Student: The target is the molybdopterin synthase sulfur carrier subunit from Nesterenkonia: MSEHETRAVTVRLYAAAAEAAGTHELTVAVDQHPLPLTQLLEELSGRSRELARVCGQSSCLVNGTRTRAEAGTVRPGDIVDVLPPFAGG

The starting nanobody, numbered sequentially along its chain, is: QVQLVESGGGLVQAGGSLRLSCAASGITSSIDYNGWYRQAPGKERELVAGILVFDGRTYYADSVKGRFTISRDNAKNTVYLQMNSLKPEDTAVYYCAALFFGRDGNDYWGQGTQVTVSS

Tutor: Every structure and binding verdict here comes from computation, with nothing measured.

Student: In the binder, R57 of CDR2 hydrogen-bonds to target Y14 and lies against the like-charged R12, while F101 of CDR3 rests on target R66 and L83. Does R57->G + F101->Y reduce the predicted hold on the target?

Tutor: Yes, the predicted hold is reduced, and no reliable complex emerges. Glycine removes a side chain and tyrosine brings a hydroxyl to a partly greasy contact, but either could be responsible. The starting design remains the parent sequence.

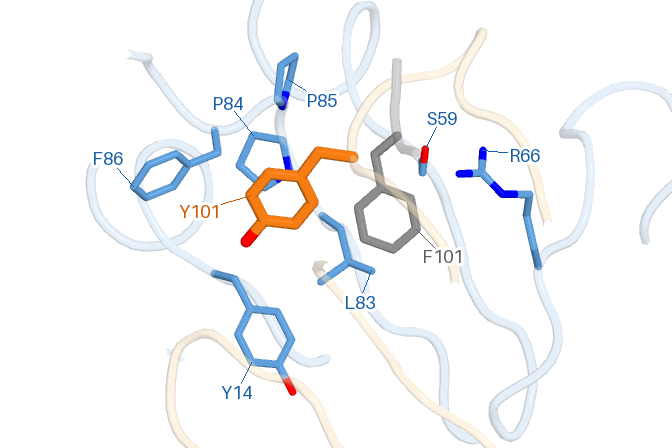
F101->Y is shown near target R66, L83 and F86, with the old side chain gray, the new one orange and target residues blue. Only one of the repeated predictions is pictured each time, with dashes for its possible hydrogen bonds; some don't hold up in repeat predictions, and the text doesn't count them.

Student: Binder Y59, in CDR2, touches target G64 and hydrogen-bonds to D81. With Y59->R, would you expect a stronger or weaker binder?

Tutor: Weaker, with no dependable placement in the model. Arginine might seem a good partner for D81, but it may bring unwelcome positive charge near target R12.

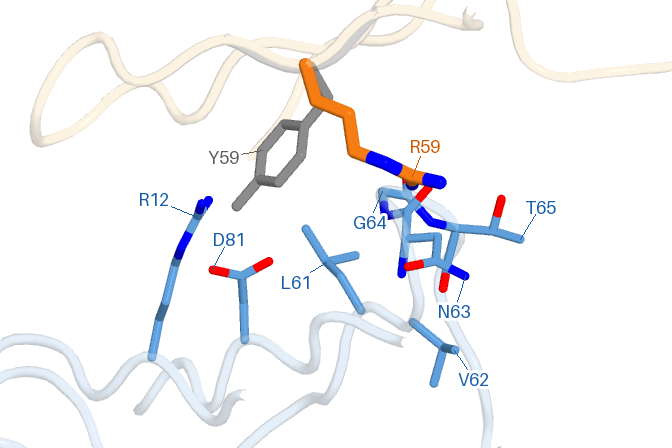
Y59->R is overlaid on the parent's pose, near target R12, L61, G64 and D81.

Student: In CDR3, R103 has no consistent target contact, and D107 forms a salt bridge with target R66. Sort R103->I + D107->M into a predicted bin: stronger, weaker or no change.

Tutor: Weaker, and the binding position becomes uncertain. Methionine cannot form that salt bridge, which is a plausible cause, though R103->I may contribute too.

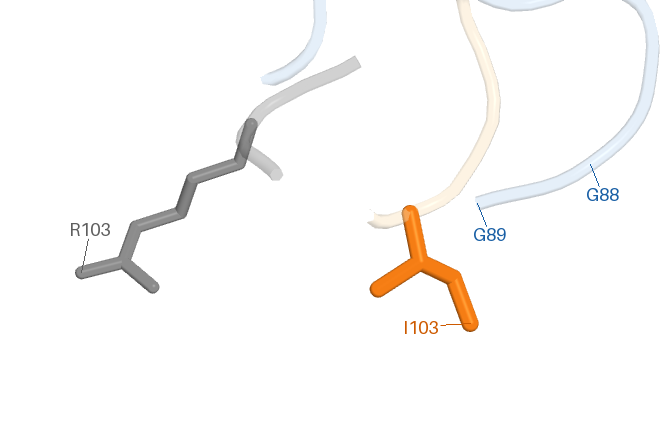
R103->I is overlaid on the parent's pose, near target G88 and G89.

Student: Is R57->L worth pursuing for binding? It replaces the binder arginine that contacts target R12 and Y14.

Tutor: Not for binding, which is predicted to be about the same. Leucine only grazes Y14. Losing the hydrogen bond may be offset by relieving repulsion from R12, and arginine appears dispensable here.

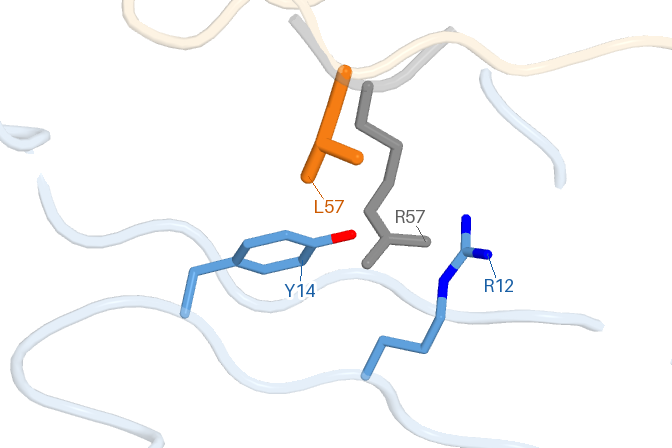
R57->L is shown beside target R12 and Y14.

Student: Does F101->W, enlarging the binder ring that lies on target R66 and L83, loosen the modelled grip?

Tutor: Yes, the modelled grip loosens, and no trustworthy arrangement is found. The larger indole may not fit the space that phenylalanine occupies.

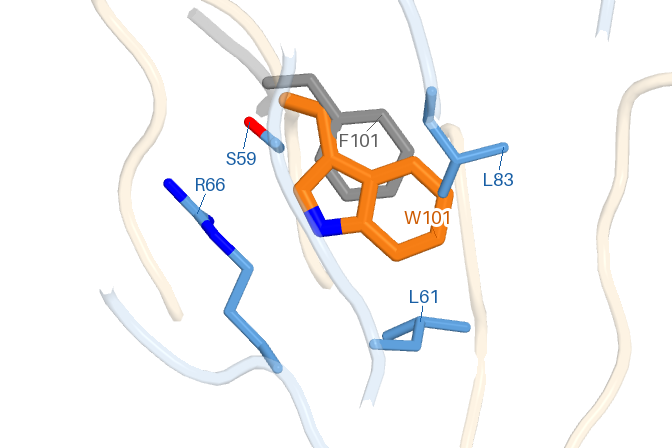
F101->W is shown among target S59, L61, R66 and L83.

Student: If D107->A alone were made, at the binder's salt bridge to target R66, would the prediction be stronger or weaker?

Tutor: Weaker. The model cannot place this variant with confidence. Since nothing else changes, the result suggests that the carboxylate helps anchor CDR3 to the arginine.

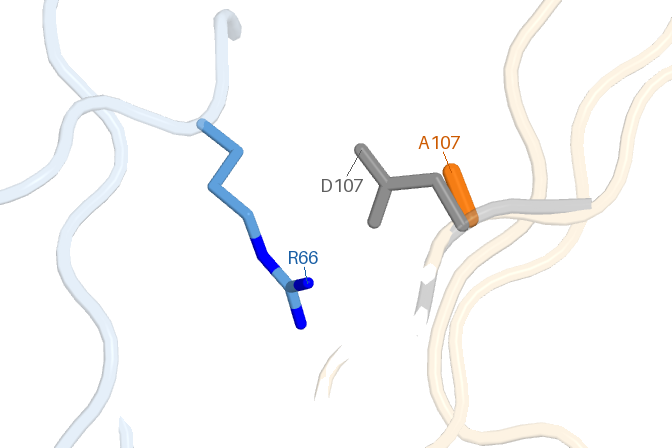
D107->A is overlaid on the parent's pose, beside target R66.

Student: D107->L swaps that same partner of target R66 for a similarly shaped, nonpolar residue. Which bin do you expect: stronger, weaker or no change?

Tutor: Much weaker in the prediction, again without a credible complex. Similar shape apparently cannot substitute for negative charge opposite R66.

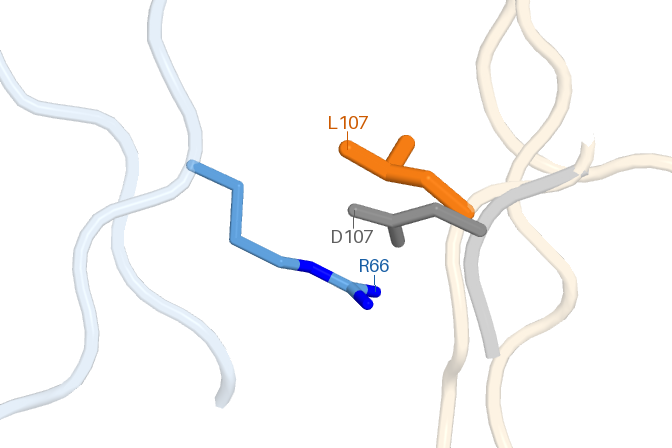
D107->L is overlaid on the parent's pose, next to target R66.

Student: Binder F100, in CDR3, hydrogen-bonds to target R66 through its backbone. Is F100->T worth pursuing?

Tutor: Yes, it is predicted to bind better, and it becomes the parent sequence. T100 keeps the backbone bond, while binder F101 stops resting on R66. The contacts do not explain the gain, though a small, beta-branched residue might favor a suitable loop shape.

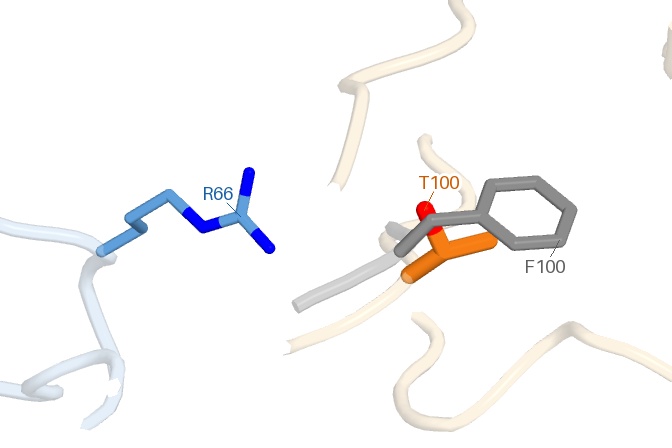
F100->T is shown beside target R66.

Student: Binder F101 now lies against target S59, L61 and L83. Does F101->N reduce the computed hold?

Tutor: Yes, the computed hold is reduced. Asparagine sits against target P85 and F86 instead. Binder G102 also loses a backbone hydrogen bond to target S59, and binder Y59 leaves target L61. A small polar amide probably covers the leucines poorly. Together with the tryptophan result, this suggests that both size and nonpolar character matter.

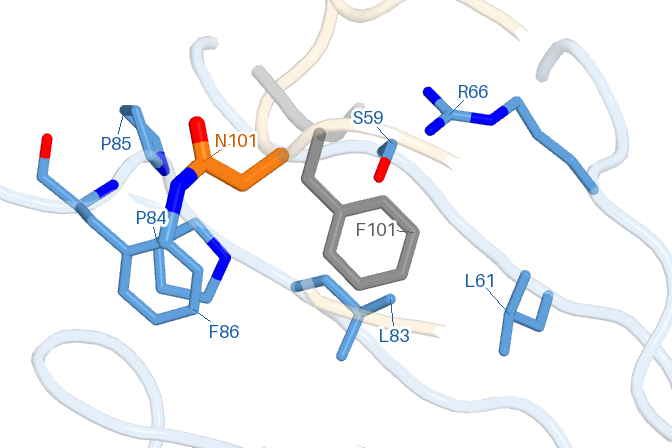
F101->N is shown with target S59, L61, L83, P85 and F86.

Student: Binder D107 still pairs with target R66. If D107->A were made with T100 in place, would you expect stronger or weaker binding?

Tutor: Far weaker, with no convincing modelled complex. The improvement from T100 does not seem to make the salt bridge expendable.

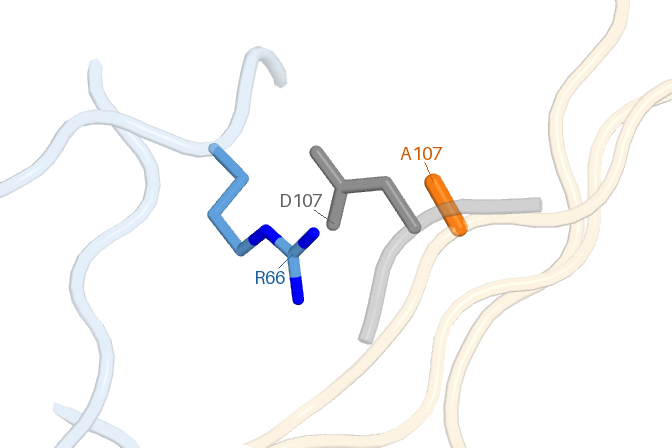
D107->A in the T100 background is shown with target R66.

Student: Binder Y33, in CDR1, contacts target L61 and G64 and hydrogen-bonds to the G64 backbone. Where does the prediction put Y33->L: stronger, weaker or no change?

Tutor: Weaker. The binder shifts, and L33 meets target Y14 instead. Binder Y37 gains a hydrogen bond to target D81, but binder E44 approaches the like-charged target D78. Binder L47 leaves target G64, and binder F54 leaves Y14. The tyrosine probably helps seat the nanobody over L61 in a way leucine cannot.

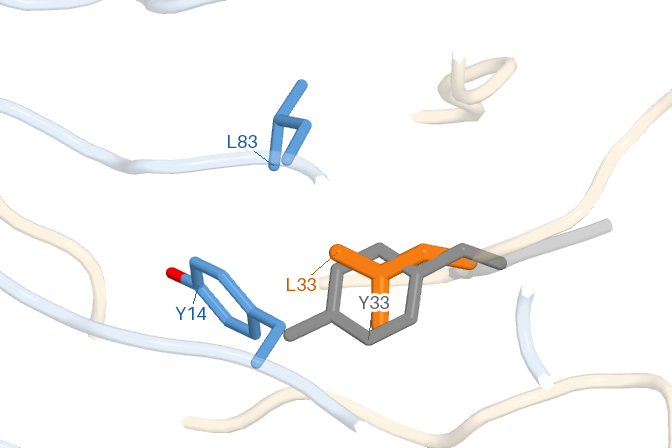
Y33->L is shown near target Y14 and L83, with the old binder overlaid on the new pose.

Student: Binder N106, in CDR3, only brushes target R66. Is N106->E worth pursuing?

Tutor: Yes, predicted binding improves, so it joins T100 in the parent sequence. E106 makes a backbone hydrogen bond to R66, while binder F101 loses contact with target L61. Negative charge may suit the neighborhood of target R66 and R68, but no new salt bridge appears, so the gain could come from loop positioning.

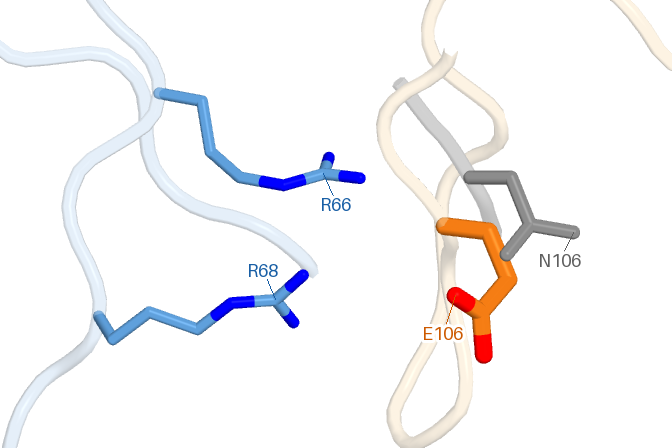
N106->E is shown near target R66 and R68.

Student: Binder R57 still lies by target R12 and hydrogen-bonds to Y14. Binder Y59 touches target L61, G64 and D81, with a hydrogen bond to the last. Does R57->Y + Y59->T weaken the predicted hold?

Tutor: No, the predicted hold becomes firmer, and both mutations enter the parent sequence. The binder shifts so that Y57 rests on target Y14 and H24, while T59 touches R12 and Y14 and hydrogen-bonds to Y14. Binder Y33 gains contact with target L83 and gives up its bond to the G64 backbone, which framework Y37 now makes. Binder L52 leaves target L83, and binder L99 leaves R66.

Removing a positive charge near R12 while adding aromatic packing may help. Charge removal alone seems insufficient, given R57->L, and neither mutation can take the credit separately.

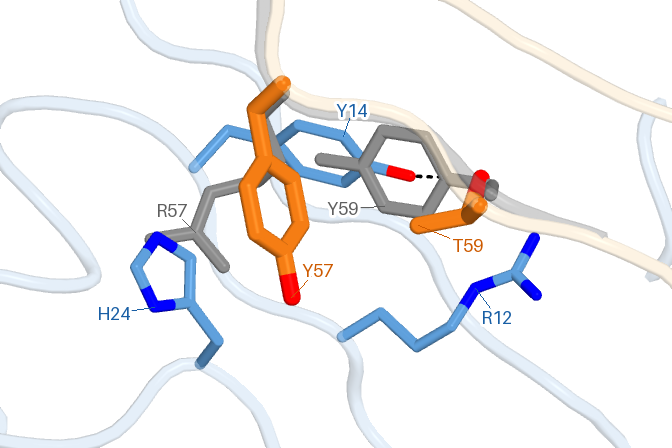
R57->Y + Y59->T is shown with target R12, Y14 and H24, the old binder overlaid on the new pose.

Student: Binder R103 now makes glancing contact with target R68. With R103->Q, would the predicted binder be stronger or weaker?

Tutor: Weaker. Glutamine has no lasting contact with the target. Removing a positive charge near another arginine might be expected to help, so the contacts offer little explanation. R103 may instead support the shape of CDR3.

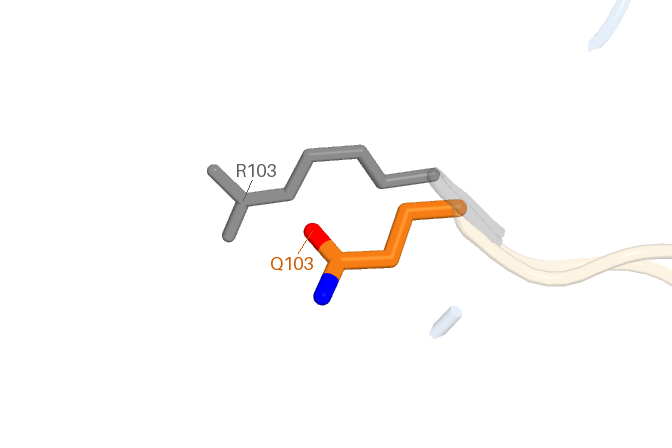
R103->Q is shown with no target residue close enough to draw.

Student: In CDR3, G105 just grazes target R66, and E106 bonds to it through the backbone. Sort G105->L + E106->V into a predicted bin: stronger, weaker or no change.

Tutor: Essentially no change, so the parent sequence stays. V106 keeps the backbone bond, L105 lightly touches target S59 and R66, and binder F101 gains contact with both. A backbone bond needs no particular side chain, which may explain the tolerance, although the two mutations could offset each other.

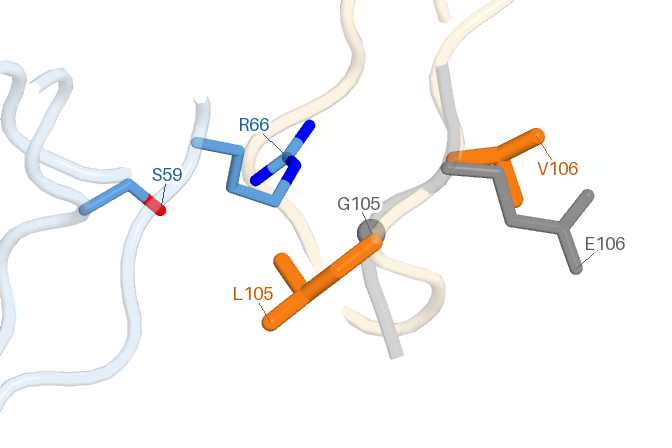
G105->L + E106->V is shown near target S59 and R66.

Student: In CDR2, F54 lies against target F86 and A87, and D55 skims target A15. Is F54->I + D55->E worth pursuing?

Tutor: No, it is predicted to bind far worse. I54 has no stable target contact, and E55 still only skims A15. Binder T59 loses its packing and hydrogen bond with target Y14, and binder Y33 leaves target L83. Losing the ring against F86 is a likely cause, but the glutamate's share cannot be separated.

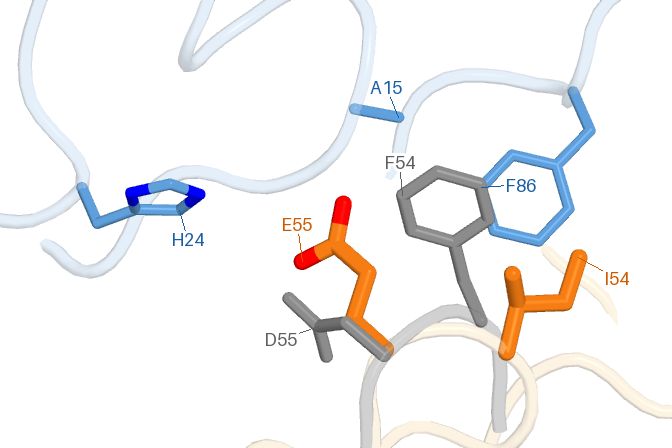
F54->I + D55->E is shown near target A15, H24 and F86, with the old binder overlaid on the new pose.

Student: Which design comes out best overall, and what does this target want from a binder?

Tutor: The best carries R57->Y + Y59->T + F100->T + N106->E. It is predicted to bind far better than the start, with moderate confidence in its interface. Its sequence is: QVQLVESGGGLVQAGGSLRLSCAASGITSSIDYNGWYRQAPGKERELVAGILVFDGYTTYADSVKGRFTISRDNAKNTVYLQMNSLKPEDTAVYYCAALTFGRDGEDYWGQGTQVTVSS

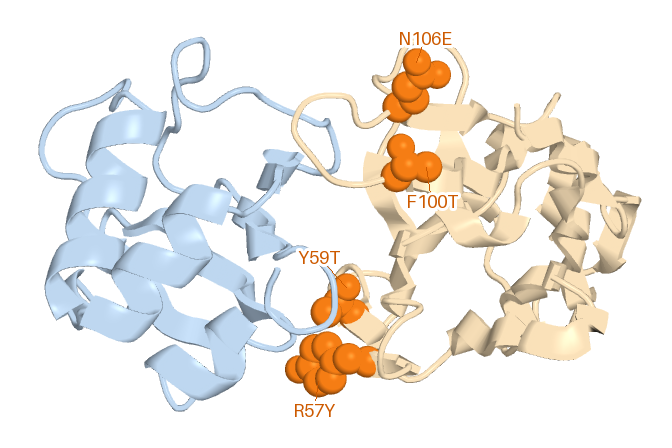
The final complex shows the target in pale blue, the binder in pale orange and the mutated side chains as orange spheres.

Tutor: Most clearly, the predictions favor a CDR3 that holds target R66, through a salt bridge from aspartate at binder position 107 and backbone hydrogen bonds from positions 100 and 106. Threonine is preferred to phenylalanine at 100. Glutamate improves on asparagine at 106, though its charge may be optional.

They also favor covering the target's nonpolar surface with aromatic rings: binder Y33 on L61 and L83, F101 on L83, and probably F54 on F86 and A87. Around target Y14, the favored combination is tyrosine at binder position 57 with a small hydrogen-bonding threonine at 59, alongside L52. Framework Y37 and L47 complete the interface at target G64.

The predictions argue against making binder position 107 nonpolar, putting a bulkier or small polar residue at 101, using leucine at 33, placing arginine at 59, or changing 54 and 55 together to isoleucine and glutamate. They also favor keeping R103 over glutamine, even though it hardly reaches the target.